# Shaping a nanobody against Pseudomonas NinG

An arginine on a helix of NinG, a recombination protein from Pseudomonas, marks the site studied here. In the starting model, the nanobody's CDR3 loop rests against this residue and forms hydrogen bonds with it, while CDR1 and CDR2 reach toward another helix. All structures and binding outcomes described here come from computation, not measurement.

Target sequence: MKRTPLQRKTPLTSGGPRRKRCPECRVMFTPARGSQVVCGEIECAIAYGRSEKGQASAKRALADVGRRDIKVRKEKLKSRADHMKDTQQAFNTWVRARDAELPCVSCSRHHQGKYDAGHYRTVGSNPALRFEPLNCHRQCSPCNTRLSGNIVNYRIELVKRIGAEAVEWLEGPHEAKKYTVDELKTMTAEYRAKTKELKKGEAA

Starting nanobody: EVQLVESGGGLVQAGGSLRLSCAASGSTFGITIEGWYRQAPGKQRVVVASITSSGYIHYSNSVKGRFTISRDNAKNTVYLQMNSLKPEDTAVYYCWLTDIYRGSYWGQGTQVTVSS

Structure prediction before any mutation:
Amino acid sequence: MKRTPLQRKTPLTSGGPRRKRCPECRVMFTPARGSQVVCGEIECAIAYGRSEKGQASAKRALADVGRRDIKVRKEKLKSRADHMKDTQQAFNTWVRARDAELPCVSCSRHHQGKYDAGHYRTVGSNPALRFEPLNCHRQCSPCNTRLSGNIVNYRIELVKRIGAEAVEWLEGPHEAKKYTVDELKTMTAEYRAKTKELKKGEAA
Amino acid sequence: EVQLVESGGGLVQAGGSLRLSCAASGSTFGITIEGWYRQAPGKQRVVVASITSSGYIHYSNSVKGRFTISRDNAKNTVYLQMNSLKPEDTAVYYCWLTDIYRGSYWGQGTQVTVSS
Repeated sequence: MKRTPLQRKTPLTSGGPRRKRCPECRVMFTPARGSQVVCGEIECAIAYGRSEKGQASAKRALADVGRRDIKVRKEKLKSRADHMKDTQQAFNTWVRARDAELPCVSCSRHHQGKYDAGHYRTVGSNPALRFEPLNCHRQCSPCNTRLSGNIVNYRIELVKRIGAEAVEWLEGPHEAKKYTVDELKTMTAEYRAKTKELKKGEAA
Repeated sequence: EVQLVESGGGLVQAGGSLRLSCAASGSTFGITIEGWYRQAPGKQRVVVASITSSGYIHYSNSVKGRFTISRDNAKNTVYLQMNSLKPEDTAVYYCWLTDIYRGSYWGQGTQVTVSS
């Protein structure tokens, strides 16, 4: 086996690649790549990989890979969460448009202020009812946020609006429901279209 | 899809009566809120009366005791009997229907004119 050193062809002139000193064997070499820290000898590469400086460089590179992997996972979760948020906004907007001519479901007042799409059964305890039209009605923001949804008065008005049987159905058990991204996209488009149709009818 | 057809408007003297009808056609399911709004010239549209599929009735204060809303389920028609009409009742009257799953629908409007 013959390891011939690279031929020393020309002295470096102005503008040539800068020579480096190998930290392991201390021989001057011309880097083949800007990132090359050691000469081309395999023994020097092994010794650098075991050195304190080489270990710090490897740890930094591994940390960069780990950060990129976490970022990719976060973007996938964020994309799914963003679709859920889009569907919730489209559904809530449709509920407010559906109920635009009705007073607040829980206090029965016609407000000029902000309205929400208030849920009768909470989504946390009843995820299957998240996009159930029977479970969501136009509600003024004070009732929805500051009066704990005003549930007692909400129920009284719901029985009048949708009947006792529908309210009892809402109060019963509901199997868990998961939405795929495709289902959420379809629902978003559907509620946006429904809202546009309702707003055409309001043009009088 | 639901279509609403209004009838019964017109010109009447103060103190007189009119009966508005709103016939709904198309597929409706179960849970509805139906009624009448009116819009006087230059004014905002305001509620007049409503009736739910469970039979709950609401009237605006300006028409209580003079107007009666009713529903004929066999004809799928909502009526507004308007008695003791006043010039202030002059407006375009719109019927509307909200279906909990489908949303709201509006009639084309019918003119009611009460002359003094």

Residues are numbered sequentially along each chain, not by an antibody scheme, which makes that arginine target R98. Every mutation is in the binder and is made on the current lead, initially the starting nanobody.

1. What does S54A/Y56R/D99S do? In CDR2, S54 hydrogen-bonds to the backbone of target K160 and Y56 lies against that lysine, while D99 in CDR3 grazes target R98. The combination is predicted to diminish binding sharply, and the variant has no reliable pose. An arginine beside a lysine may be repelled, though the three mutations cannot be judged separately.

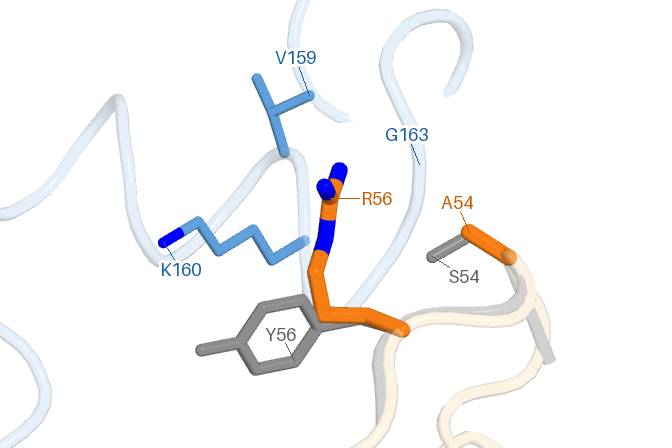
Y56R and S54A overlaid on the earlier pose near target V159, K160 and G163, with old side chains gray, new ones orange and target residues blue. Dashes in these pictures mark polar contacts in a single prediction; a bond that most other predictions lack is treated as absent in the text.

2. How does I33Y/Y56Q/Y101E fare? I33 in CDR1 touches target L102 and R161, and Y56 meets target K160. Y101 in CDR3 covers target E132, P133 and L134, hydrogen-bonding to E132 and, through its backbone, to K194. Predicted binding is diminished, and the new contacts are uncertain. One plausible cost is placing a glutamate beside the acidic E132.

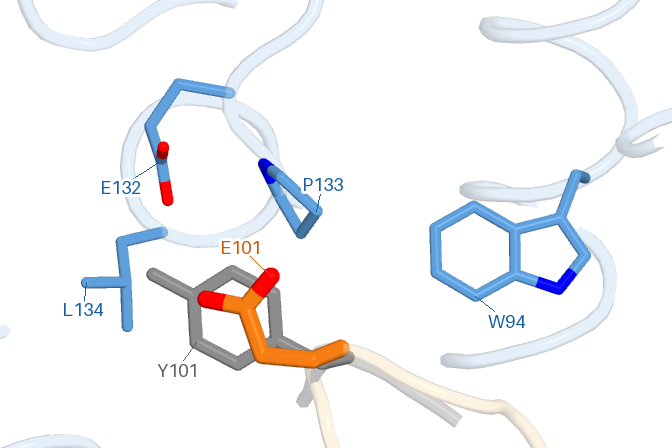
Y101E with target W94, E132, P133 and L134.

3. What follows from G103A/S104M in CDR3? G103 only brushes target W94, R98 and L198, and S104 hydrogen-bonds to the R98 backbone. The pair is predicted to diminish binding greatly, leaving no dependable pose. Methionine lacks serine's hydroxyl, and the loop may need glycine's small size or backbone freedom.

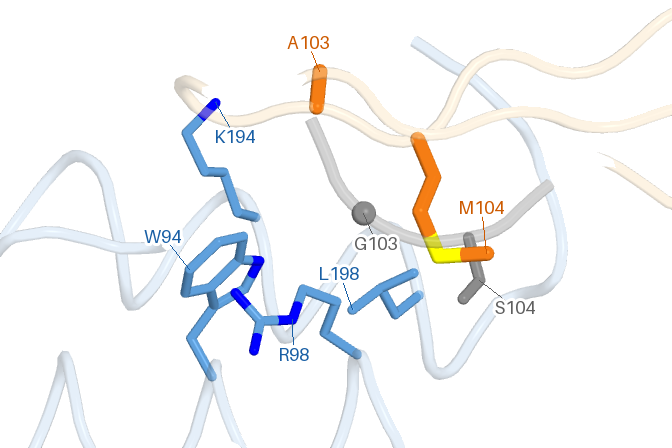
S104M and G103A beside target W94, R98, K194 and L198.

4. Does T52S/S53W/G103W help or hurt? In CDR2, T52 hydrogen-bonds to the backbone of target K160 and S53 has no steady partner, while G103 skims target W94, R98 and L198. Modelled binding falls steeply, and the nanobody cannot be placed with confidence. Two tryptophans replacing very small residues may crowd the loops.

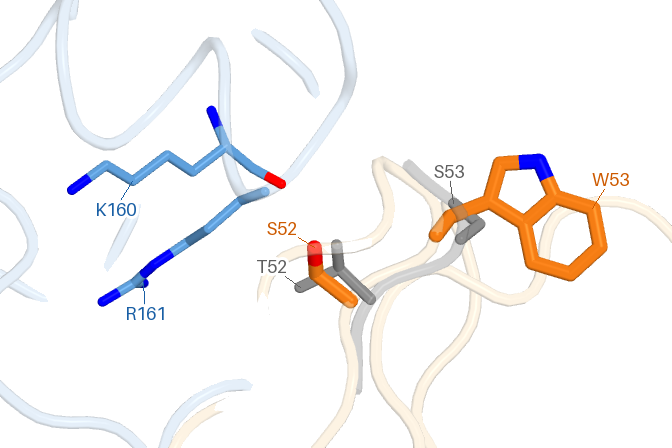
T52S and S53W overlaid on the earlier pose near target K160 and R161.

5. What about I31R/S54F/G103L, which alters all three loops? I31 in CDR1 leans on target I162, S54 bonds to the target K160 backbone, and G103 lightly meets target W94, R98 and L198. These mutations are predicted to diminish binding severely. With no clear pose, a disrupted nonpolar contact at I162 and excess bulk elsewhere are only possible explanations.

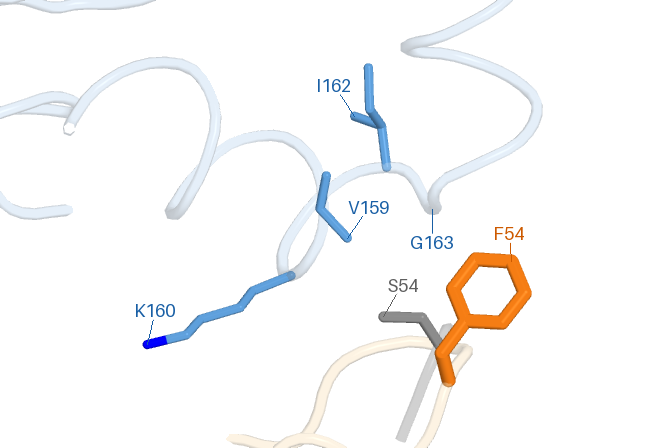
S54F overlaid on the earlier pose near target V159, K160, I162 and G163.

6. How does CDR3 respond to T98E/I100V/G103D? Binder T98 rests on target R98, which G103 grazes. I100 nestles among target R98, P133, L134 and I162, and its backbone hydrogen-bonds to R98. Expected binding is greatly diminished, with no trustworthy pose. Acids near an arginine can look attractive, but a salt bridge needs suitable geometry, and replacing the glycine may distort the loop.

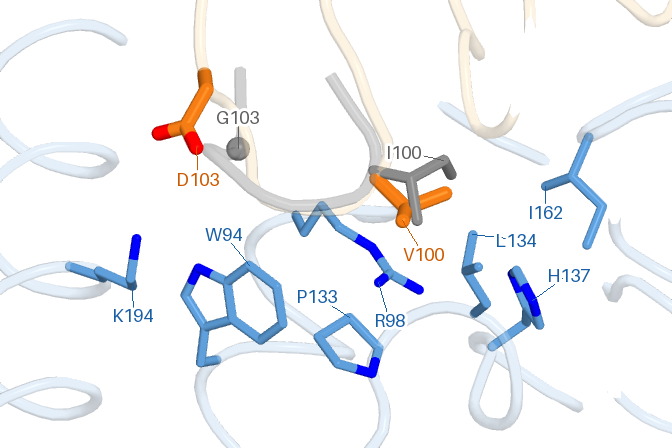
I100V and G103D among target W94, R98, P133, L134 and I162.

7. What comes of S54Y/I100P/R102P? S54 bonds to the target K160 backbone, I100 holds target R98 through its backbone and touches the nonpolar residues nearby, and R102 just reaches target W94. The set is predicted to diminish binding markedly, and no pose is convincing. Proline restricts the backbone and removes its amide hydrogen, so two of them could reshape CDR3.

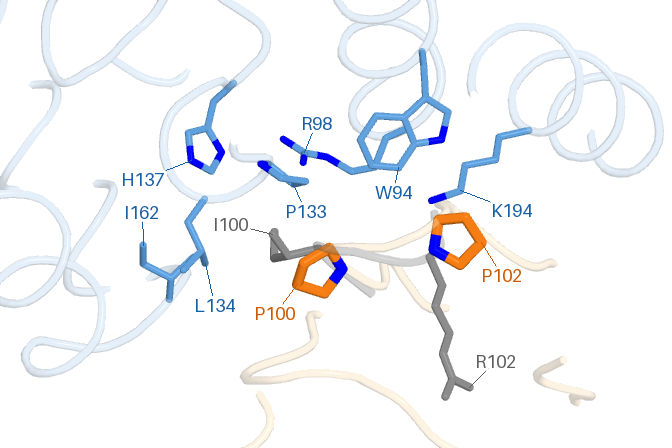
I100P and R102P overlaid on the earlier pose near target W94, R98, P133 and L134.

8. Where does Y101E/G103V take the design? Y101 lies across target E132, P133 and L134, and G103 sits at the fringe of target W94, R98 and L198. Computed binding drops far below that of the current lead, and the placement is unresolved. Glutamate gives up the ring and may repel E132, while branched valine may suit a glycine position poorly.

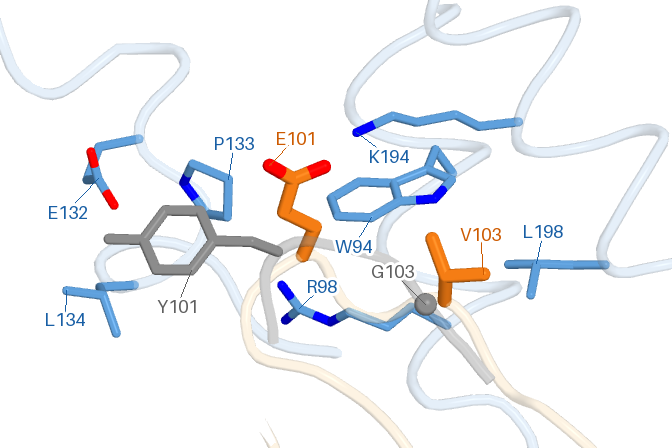
Y101E and G103V overlaid on the earlier pose near target W94, R98, E132, P133 and L134.

9. What is the effect of I31N/Y101F? I31 touches target I162, and Y101 hydrogen-bonds to target E132 while covering P133 and L134. The pair is predicted to diminish binding strongly, without a reliable pose. Phenylalanine keeps the ring, so the polar asparagine facing I162 may be the larger disturbance, although this trial does not isolate it.

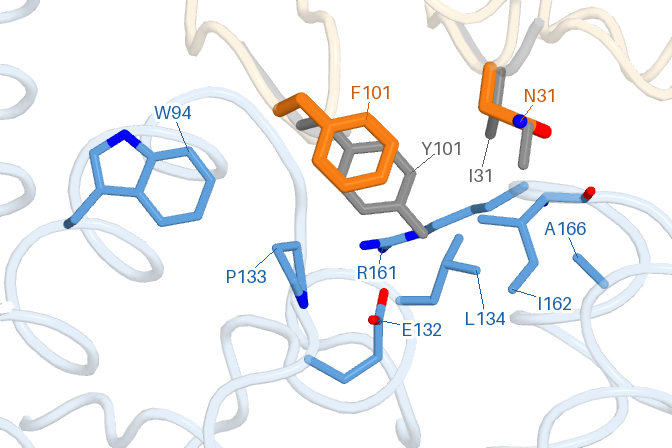
Y101F and I31N overlaid on the earlier pose near target E132, P133, L134 and I162.

10. How does CDR1 take I31L/T32Q? I31 sits against target I162, and T32 makes glancing contact with target R161. Predicted binding is diminished, and the model offers no firm contacts to explain why. Leucine is about as nonpolar as isoleucine, so its different shape or the longer glutamine might be responsible.

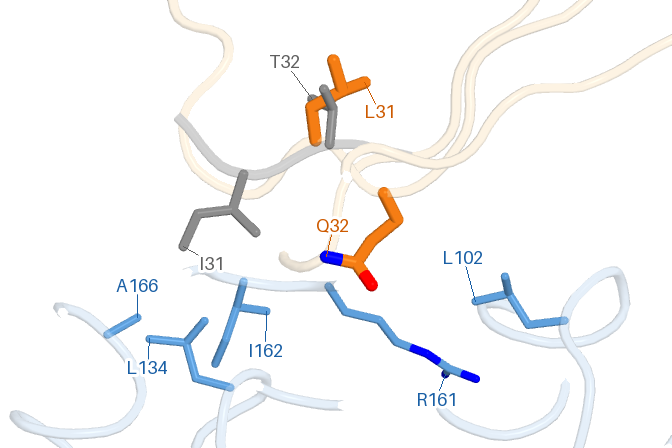
T32Q and I31L with target L102, L134, R161, I162 and A166.

11. What happens with I33M/I100D? I33 contacts target L102 and R161, and I100 lies among target R98, P133, L134 and I162. The mutations are predicted to diminish binding substantially, and the pose is uncertain. Aspartate probably pays a price for shedding water against a largely nonpolar patch. The starting nanobody is still the current lead.

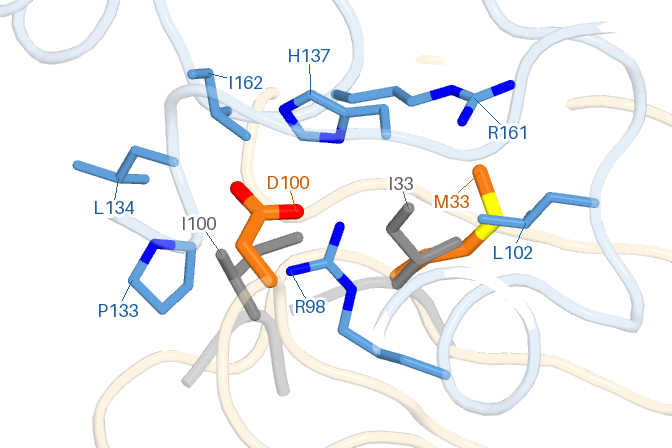
I100D and I33M overlaid on the earlier pose near target R98, L102, P133, L134 and R161.

12. What does S54A/Y56E/D99N bring? S54 bonds to the target K160 backbone, Y56 lies against that lysine, and binder D99 grazes target R98. The combination is predicted to boost binding and becomes the current lead. A54 and E56 both touch K160, A54 forms a backbone-to-backbone hydrogen bond with it, and N99 remains peripheral. Binder S53 gains a hydrogen bond to the target R161 backbone, T32 settles against R161, and W96 reaches target E101. Meanwhile, I31 loses target I162 and Y101 loses target E132. Trial 1 shares S54A, so the contrast lies at positions 56 and 99, plausibly because K160 prefers an acidic neighbor to a basic one.

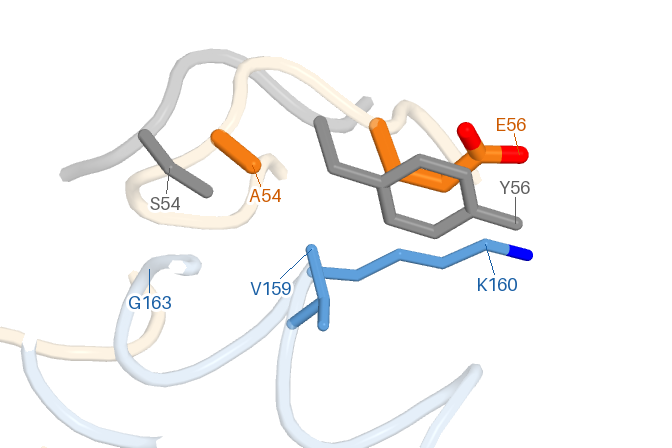
S54A and Y56E beside target V159, K160 and G163.

13. With those three mutations carried forward, how does T32E/I100D/S104F fare? T32 now rests on target R161, I100 contacts target R98, P133 and L134, and S104 bonds to the R98 backbone. Modelled binding is sharply diminished, with no settled pose. Aspartate again faces a nonpolar patch, and losing the serine hydroxyl may add to the cost.

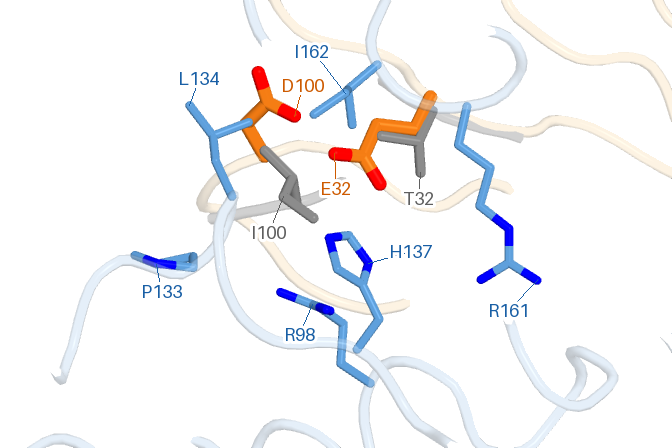
I100D and T32E overlaid on the earlier pose near target R98, P133, L134 and R161.

14. Does S53L/I100V/G103L help or hurt? S53 hydrogen-bonds to the target R161 backbone, I100 touches target R98, P133 and L134, and G103 brushes target W94, R98 and L198. The set is predicted to diminish binding greatly, and its contacts cannot be trusted. Leucine cannot make serine's side-chain hydrogen bond, and at position 103 it may strain the loop.

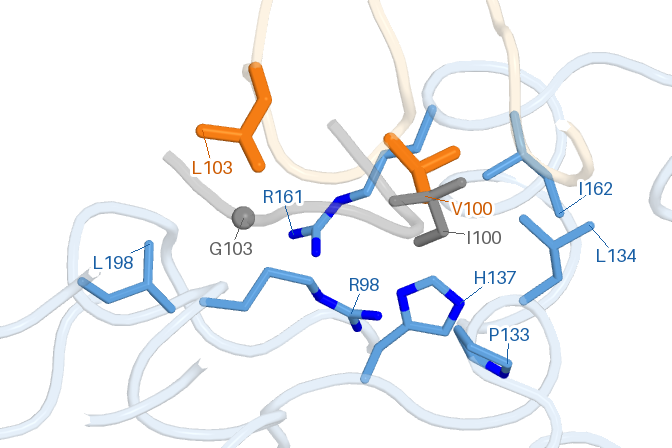
I100V and G103L among target R98, P133, L134 and L198.

15. What if the same positions, with the same initial contacts, receive S53R/I100L/G103P? Predicted binding again falls steeply, and no dependable pose emerges. The new arginine may be repelled by target K160 and R161, while proline replaces the most flexible residue with the most constrained.

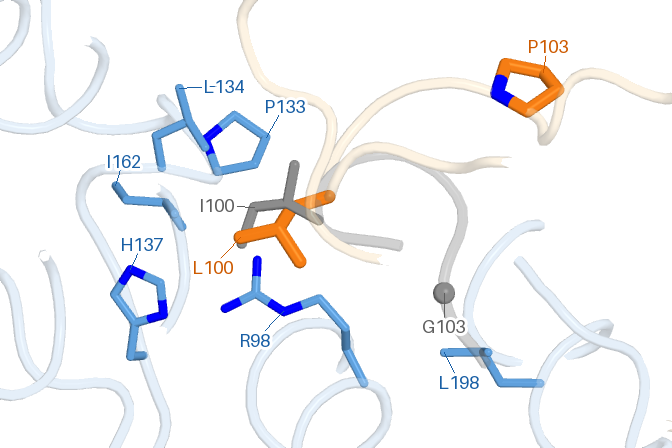
I100L and G103P with target R98, P133, L134, H137, I162 and L198.

16. What results from T32N/T98N? In the current lead, T32 lies against target R161, and binder T98 only grazes target R98. The pair is predicted to boost binding greatly, and this variant becomes the current lead. N98 hydrogen-bonds to the R98 backbone, whereas N32 has no steady target contact. Binder I31 regains target I162, Y101 recovers its bond to target E132, and T52 now touches R161, although A54 loses its backbone bond to target K160. Asparagine's amide reaches farther than threonine's hydroxyl, which may explain the new bond, but neither mutation is tested alone.

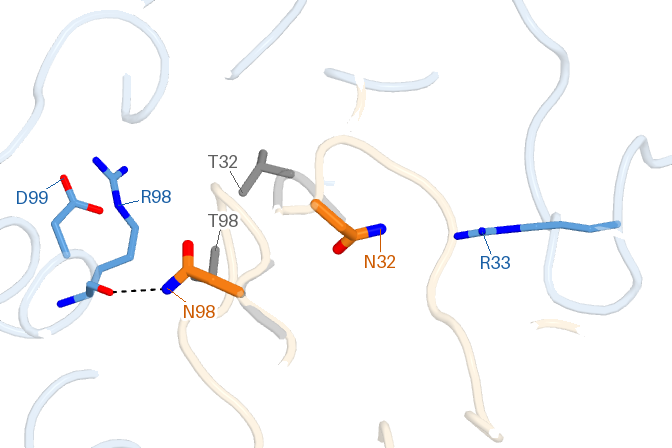
T98N and T32N with target R33, R98 and D99.

17. On this background, what does N99E/G103I do? N99 makes slight contact with target R98, as G103 does with target W94, R98 and L198. Expected binding is heavily diminished, and the pose is unreliable. Neither old residue offers much contact, which suggests that the cost lies in CDR3's shape or in crowding.

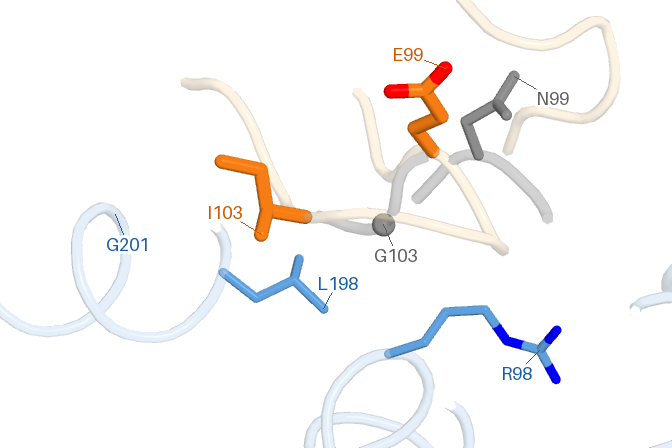
G103I and N99E near target R98, L198 and G201.

18. How does I100V/Y101F compare? I100 touches target R98, P133 and L134, and Y101 covers target E132, P133 and L134 while hydrogen-bonding to E132. Predicted binding is essentially unchanged, so the current lead stays. V100 rests only on L134 and F101 gives up E132, but the ring still covers P133 and L134, and their backbone bonds to target R98 and K194 persist. In this design, nonpolar character and backbone bonding seem to matter more than the tyrosine hydroxyl. The earlier losses involving these mutations may therefore reflect their companions or a different background.

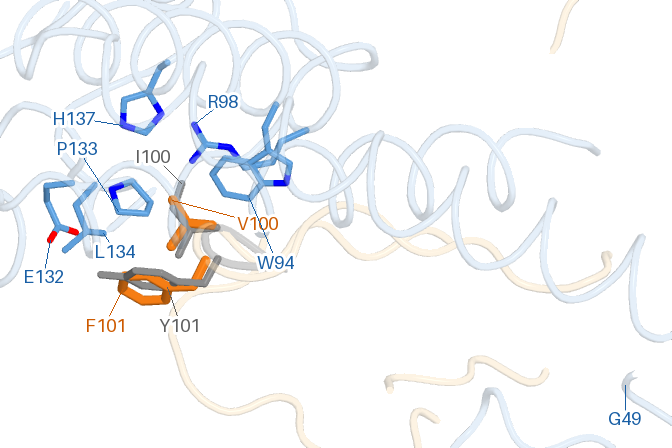
Y101F and I100V among target W94, R98, E132, P133 and L134.

The best design overall comes from trial 16 and carries T32N/S54A/Y56E/T98N/D99N. Together these mutations are predicted to boost binding greatly over the start, and the interface is modelled with confidence.

Final nanobody: EVQLVESGGGLVQAGGSLRLSCAASGSTFGINIEGWYRQAPGKQRVVVASITSAGEIHYSNSVKGRFTISRDNAKNTVYLQMNSLKPEDTAVYYCWLNNIYRGSYWGQGTQVTVSS

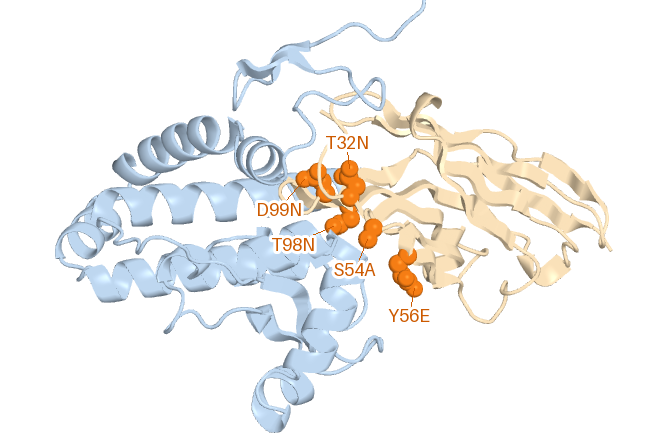
The whole final complex, with the target pale blue, the binder pale orange and side chains that differ from the start as orange spheres.

What does this target want from a binder? The predictions favor hydrogen bonds to its backbone, surrounded by nonpolar contacts. Binder N98 bonds to the backbone of target R98, T52 and S53 to those of target K160 and R161, and framework Y37 to that of target E101, so polar groups of suitable reach belong at these positions. The patch at target P133 and L134 suits an aliphatic side chain at binder position 100 and an aromatic ring at 101. Binder I31, I33, W96 and W106 supply further packing across target I162, R161, L102 and E101. Beside target K160, the favored pairing is a small residue at 54 and an acid at 56.

The predictions disfavor variants with acids at binder positions 100 or 101, proline in CDR3, bulky residues at 53, 54 or 104, or arginine near the target's basic K160 and R161. They also favor keeping G103, since every replacement tried accompanies a large predicted loss despite the glycine's faint contacts. All these mutations come in combinations, so each preference remains an inference.